The target was an anti-sigma factor antagonist from Anaerotignum, or possibly one domain of it.

Target sequence: MELKFLKRNRTLIIKIDGEIDHHTCEVLRGETDRAFEKMGGKNIIFRMGGVSFMDSSGIGAIIGRYKNIQRLGGRIAVAEANERVEQIFRLSAMQSLIPSFPNIDLALEYVEGGKN

Starting minibinder: MDAEDEVDDIIFAFLILRRIAAKSKNSKARKIFEKFAGEFREKLKKALEQLNKSGGKYVDKELVEELREINYEAFKKIIEAISQ

The predicted pose of the binder on its target:
């Protein structure tokens, strides 16, 4: 699993490549939290175009970041998830908490378009 | 960044499994979840006791890995049951 971080305005964009599972979810949690503390911002986008697999541990790590962002009054979104990852989102009903968008521009519009 | 946040993520993963099993309307998936839930809750109680005693700073790494493994094994079996 590889992570890249980019900040645009008040949004931390996290590009994830590989698998998000019980072996890798702690790295995702730790590096996301460290990057958010270091780079700042209010919102998070998980850019998941390179994510090949995700299990419940991966969802748990994402939900944990959602709870943290909600406390700060920010927004969180997922972008570019493939069909397999989208199916897991549907089975878990994660999209009722964290919306998913086909591209980064729509995700940015959502997280930045709120009351900031 | 602390042990408390790590355990919270594990709890969220477990609650997602509960939701998947319940939403499936599949009795086999619900039974699988309940079998794993007993063991998960026992180990979670121990983890929460360690967090409480340490002010949220410490939980045994082996216990955390056991909780993650329970979630992973339950996930595999629930998805398999729903897919049949």

The site was mostly helical, taking in the target's Ser56 to Lys67, Glu26 and Arg29, and the region around Ser92, along with loop residues such as His22 and Asp55. The binder faced it with helices 1 and 3. All structures and binding changes here were computed, and none came from the lab. Each round modified the reference, the best design up to that point.

## Round 1: positions 6 and 72

Swapping glutamate 6 to tryptophan and tyrosine 72 to asparagine yielded a binder predicted to grip less firmly than the reference. Glu6 had sat near the target's like-charged Glu26, and Tyr72 had rested against the target's His22. The variant could not be placed reliably, and neither swap could be blamed alone.

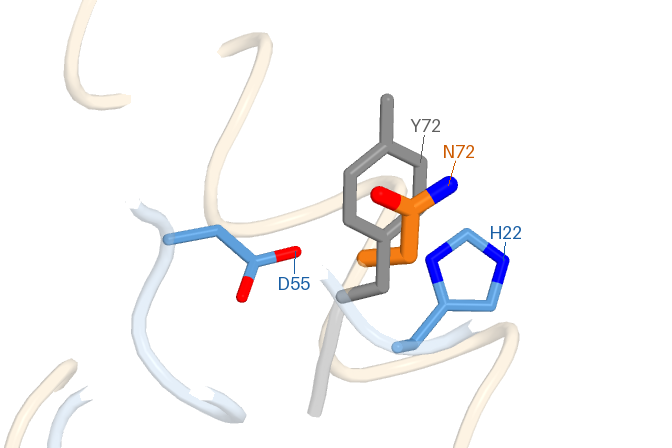
Tyrosine 72 to asparagine near the target's His22 and Asp55, with the old side chain gray, the new one orange and target residues blue. Throughout, dashed lines are the polar contacts of just the one model drawn; the text goes by what most predictions agree on, which may be fewer bonds.

## Round 2: position 16

With isoleucine 16 changed to leucine, the complex was likely looser. Ile16, on helix 1, had touched the target's Ile59, and the leucine variant had no dependable pose. The two side chains are equally large and hydrophobic, so the position of the branch may have mattered.

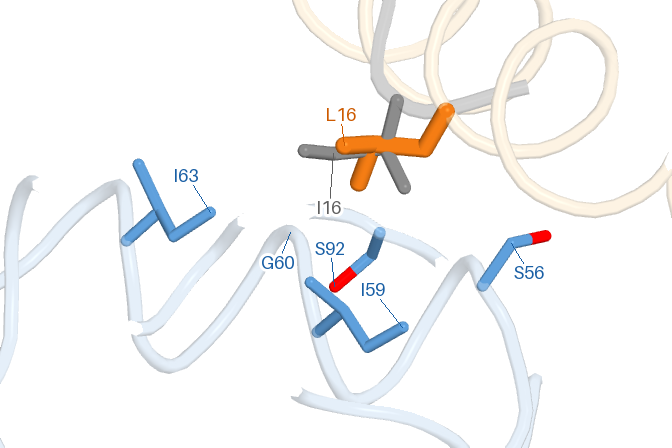
Isoleucine 16 to leucine among the target's Ser56, Ile59 and Ile63.

## Round 3: position 13

Alanine 13 to tyrosine seemed to hurt predicted binding. The alanine had lain against the target's Ser56, and with tyrosine the binding mode became uncertain. There was probably too little room for a ring.

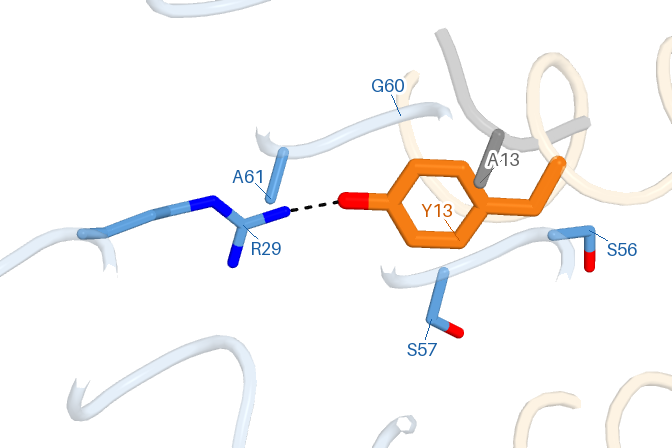
Alanine 13 to tyrosine beside the target's Ser56, Ser57 and Gly60.

## Round 4: position 17

Leucine 17 to aspartate was expected to strengthen the complex greatly, and this design became the reference. Leu17 had merely leaned on the target's Ser56, whereas Asp17 hydrogen-bonded to it. A carboxylate plausibly suited the serine hydroxyl better than a hydrocarbon did. The binder's Ile16 also reached Ser56, and its Lys23 met the target's Ala93.

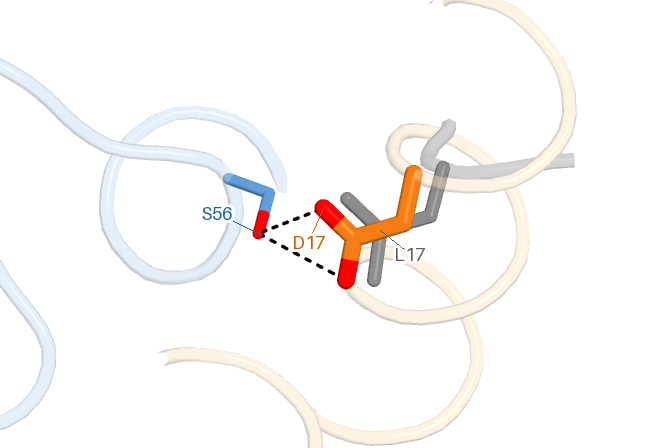
Leucine 17 to aspartate next to the target's Ser56.

## Round 5: positions 72 and 75

Tyrosine 72 to glutamate with phenylalanine 75 to tyrosine gave a far weaker modelled grip. These helix 3 rings had covered the target's His22 and its Asp55 and Ser56, respectively. No reliable pose emerged. Added charge and polarity near Asp55 may have been costly.

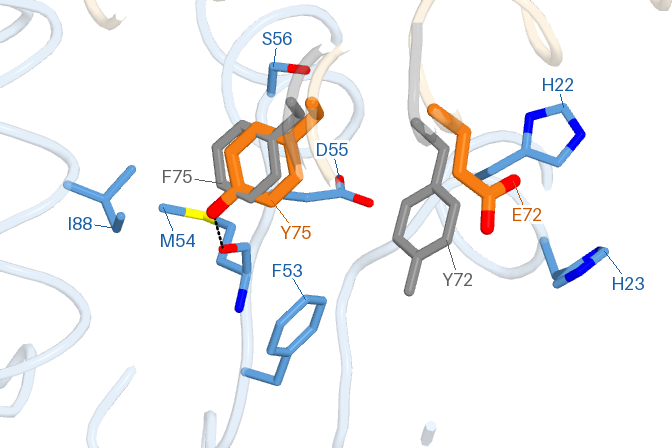
Tyrosine 72 to glutamate and phenylalanine 75 to tyrosine near the target's His22, Asp55 and Ser56.

## Round 6: positions 12 and 19

The complex bearing phenylalanine 12 to isoleucine and arginine 19 to lysine was likely looser than the reference. Phe12 had spanned the target's Gly60, Ile63, Gly64 and Lys67, but isoleucine reached only Gly60 and Ile63. Lys19 still touched the target's Ser92 but lacked arginine's hydrogen bond to its backbone. Either loss could have contributed.

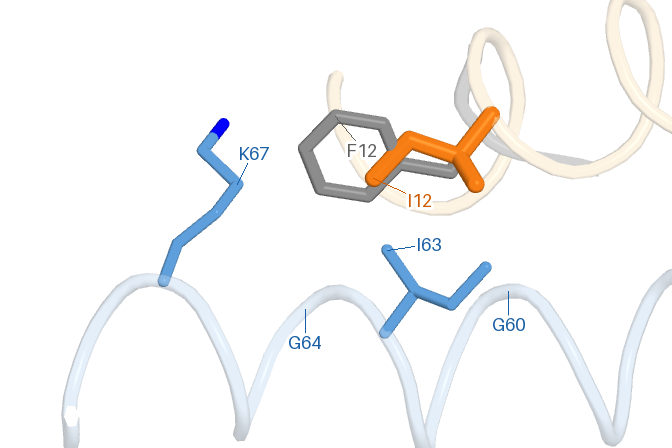
Phenylalanine 12 to isoleucine over the target's Gly60, Ile63, Gly64 and Lys67.

## Round 7: positions 2 and 75

Aspartate 2 to asparagine with phenylalanine 75 to leucine appeared to hurt badly in the prediction. Asp2, in a loop, had only grazed the target's Arg29, and Asn2 made no lasting contact. Leu75 kept the target's Asp55 but traded Ser56 for Phe53. The binder shifted, pulling its Asp9 off the target's Gly60 and Ala61, and new polar contacts apparently did not compensate.

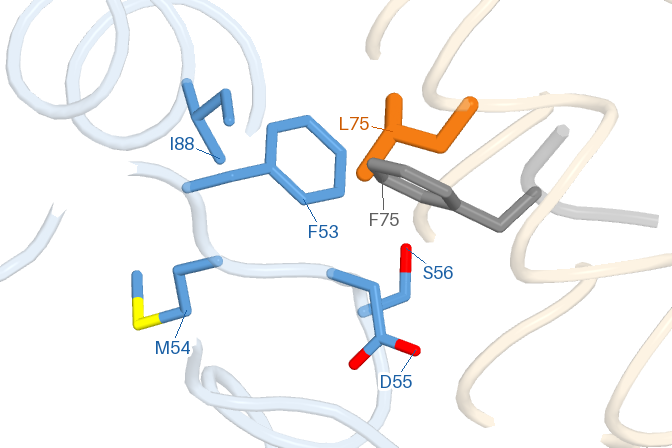
Phenylalanine 75 to leucine near the target's Phe53, Asp55 and Ser56.

## Round 8: positions 16 and 72

Isoleucine 16 to valine with tyrosine 72 to alanine was expected to strengthen the complex, and both swaps were carried forward. Val16 kept the target's Ser56 and Ile59 while giving up Ile63 and Ser92. Ala72 still touched the target's His22, and the binder's Phe75 gained the target's Ile88. The smaller side chains may have let the helices settle better. Valine also shares isoleucine's branching near the backbone, which leucine lacks.

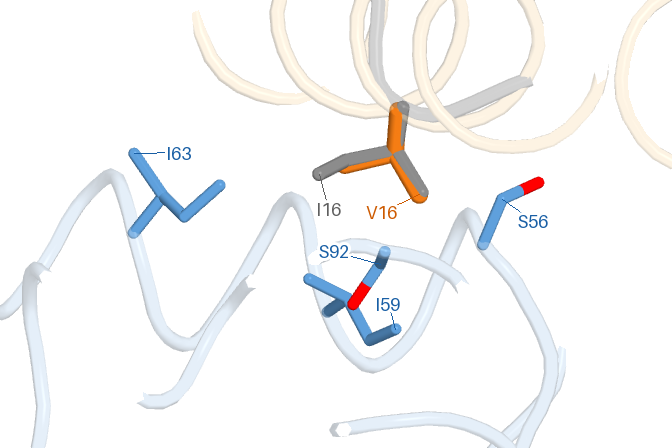
Isoleucine 16 to valine among the target's Ser56, Ile59, Ile63 and Ser92.

## Round 9: position 6

Glutamate 6 to alanine yielded a binder predicted to hold about as firmly as the reference, and it was not kept. Ala6 removed the like-charge pairing with the target's Glu26 and only brushed that residue and Arg29. The repulsion had apparently cost little.

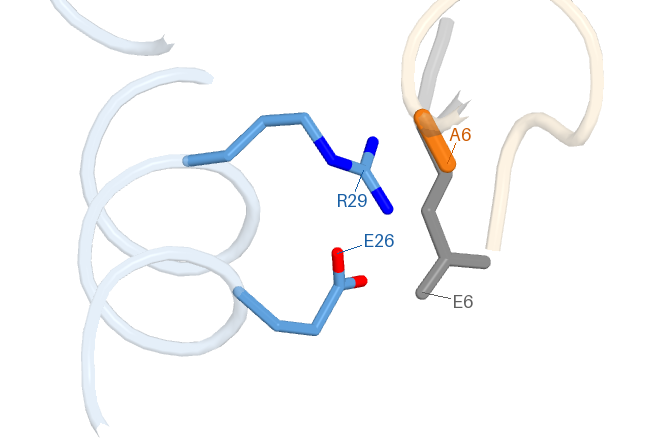
Glutamate 6 to alanine facing the target's Glu26 and Arg29.

## Round 10: positions 23 and 68

With lysine 23 to leucine and arginine 68 to leucine, the complex was likely tighter, and this became the reference. Lys23 had rested on the target's Ala93, while Leu23 only skimmed Leu91 to Ala93. On helix 3, Arg68's salt bridge to the target's Glu26 gave way to leucine packing against His22. The binder's Glu6 also gained a salt bridge to the target's Arg29. These new contacts may have outweighed the lost one, though neither swap was tested alone.

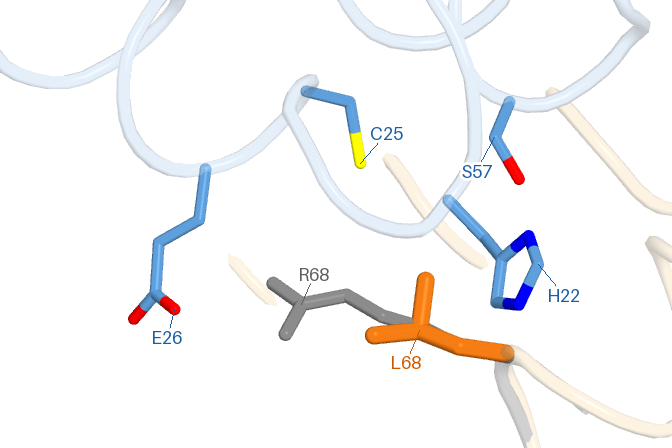
Arginine 68 to leucine near the target's His22 and Glu26.

## Round 11: positions 12 and 20

Phenylalanine 12 to tyrosine with isoleucine 20 to methionine seemed to do nothing to predicted binding, so the reference stayed. Tyr12 covered the same target stretch as phenylalanine, from Gly60 to Lys67, and Met20 kept isoleucine's contacts with the target's Leu91 and Ser92. Glycines leave a flat patch on a helix, which probably suited either ring.

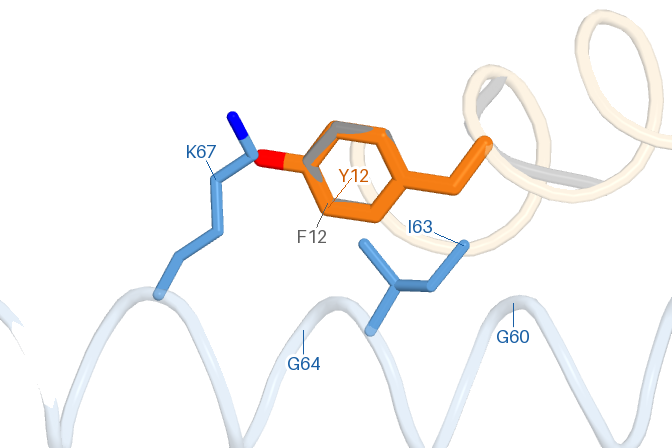
Phenylalanine 12 to tyrosine over the target's Gly60, Ile63, Gly64 and Lys67.

## Round 12: positions 19 and 75

Arginine 19 to alanine with phenylalanine 75 to tyrosine was expected to weaken the complex. Ala19 lost the hydrogen bond to the target's Ser92 backbone and hardly reached the surface. Tyr75 stayed on the target's Asp55 and Ser56 but lost Ile88, perhaps because its hydroxyl suited that hydrophobic neighbor poorly.

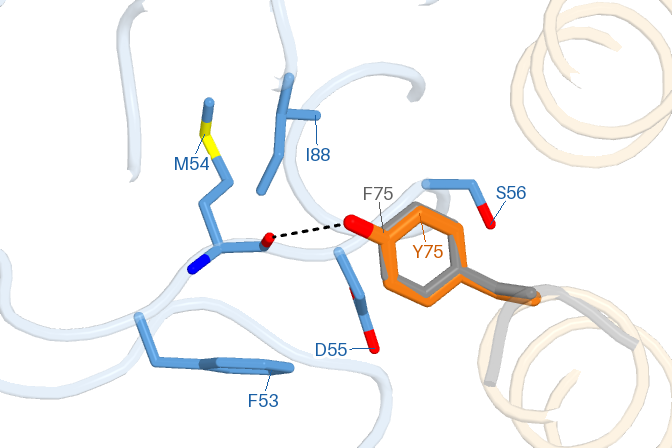
Phenylalanine 75 to tyrosine near the target's Asp55, Ser56 and Ile88.

## Round 13: positions 9 and 13

Aspartate 9 to serine with alanine 13 to histidine produced a much weaker predicted grip. Asp9 had formed salt bridges with the target's Arg29 and Arg65, which a neutral serine cannot do. Histidine put a ring where alanine had met the target's Ser56. The pose was uncertain, leaving lost charge and crowding both plausible.

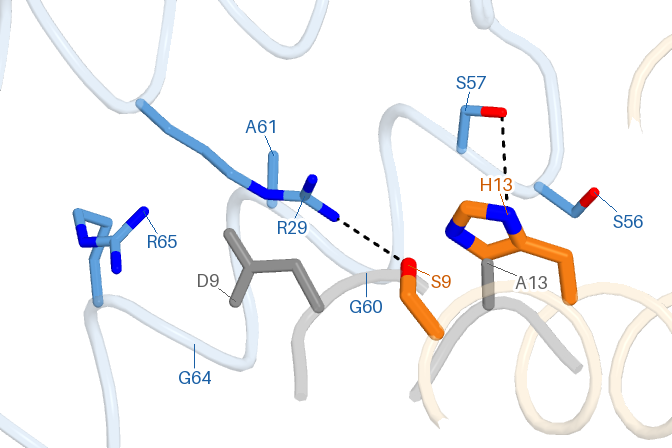
Aspartate 9 to serine and alanine 13 to histidine near the target's Arg29, Ser56 and Arg65.

## Round 14: positions 13 and 19

The complex carrying alanine 13 to leucine and arginine 19 to lysine was likely far looser, and it had no trustworthy pose. Leucine may have crowded the target's Ser56, as suspected for the rings at this position. Lysine had already failed to reproduce arginine's bond to the target's Ser92 in round 6.

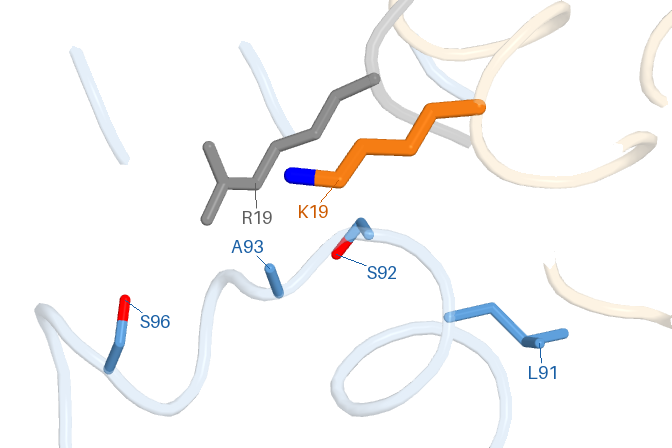
Arginine 19 to lysine beside the target's Leu91, Ser92 and Ala93.

## Round 15: position 20

Isoleucine 20 to methionine alone made no apparent difference to modelled binding and was not kept. Both side chains lay against the target's Leu91 and Ser92, suggesting some freedom in hydrophobic shape here.

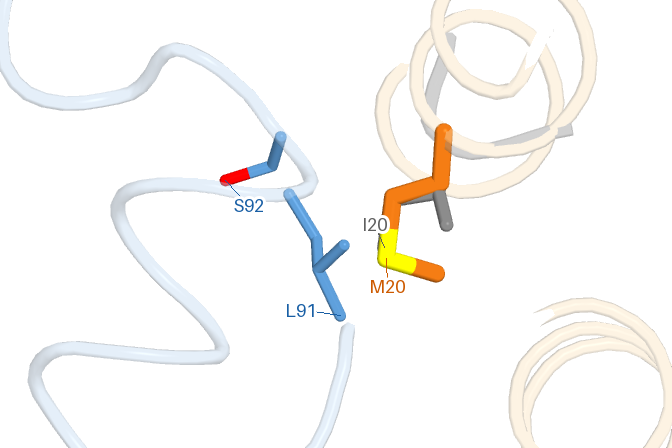
Isoleucine 20 to methionine against the target's Leu91 and Ser92.

## Round 16: positions 13 and 17

Alanine 13 to serine with aspartate 17 to tyrosine was expected to weaken the complex sharply. Ser13 kept alanine's contact with the target's Ser56 and added hydrogen bonds to it and to the Ser57 backbone. Tyr17, however, lost aspartate's hydrogen bond and scarcely touched Ser56. Given round 4, losing Asp17 was the likelier cause, although serine was not tested separately.

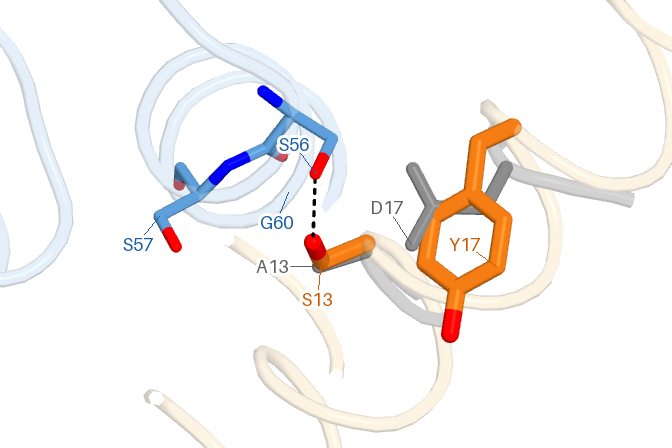
Alanine 13 to serine and aspartate 17 to tyrosine near the target's Ser56, Ser57 and Gly60.

## The best design and what the target wanted

The round 10 design was the best overall, with a confidently modelled interface and far stronger predicted binding than the start. It carried Val16, Asp17, Leu23, Leu68 and Ala72.

Final sequence: MDAEDEVDDIIFAFLVDRRIAALSKNSKARKIFEKFAGEFREKLKKALEQLNKSGGKYVDKELVEELLEINAEAFKKIIEAISQ

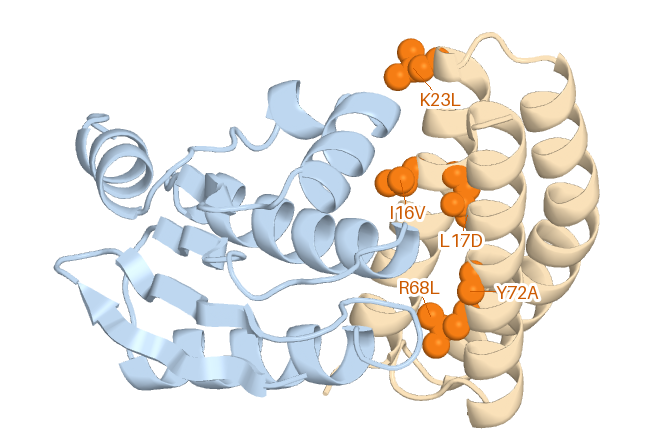
The whole final complex, with the target pale blue, the binder pale orange and side chains that differ from the start as orange spheres.

On the binder's helix 1, the predictions most clearly favored aspartate at 17, hydrogen-bonded to the target's Ser56, with a small alanine at 13. They also favored an aromatic ring at 12 over Gly60 and Gly64, valine or isoleucine at 16 against Ile59, and isoleucine or methionine at 20 against Leu91. Asp9, paired with the target's Arg29 and Arg65, and Arg19, bonded to its Ser92 backbone, looked worth keeping, though each was changed only alongside other swaps.

On helix 3, again judging from paired swaps, the predictions favored phenylalanine at 75 against the target's Asp55, Ser56 and Ile88, and nonpolar residues at 68 and 72 against His22. They argued against bulk at 13, leucine at 16, large uncharged side chains at 17 and, less certainly, any replacement of Phe75.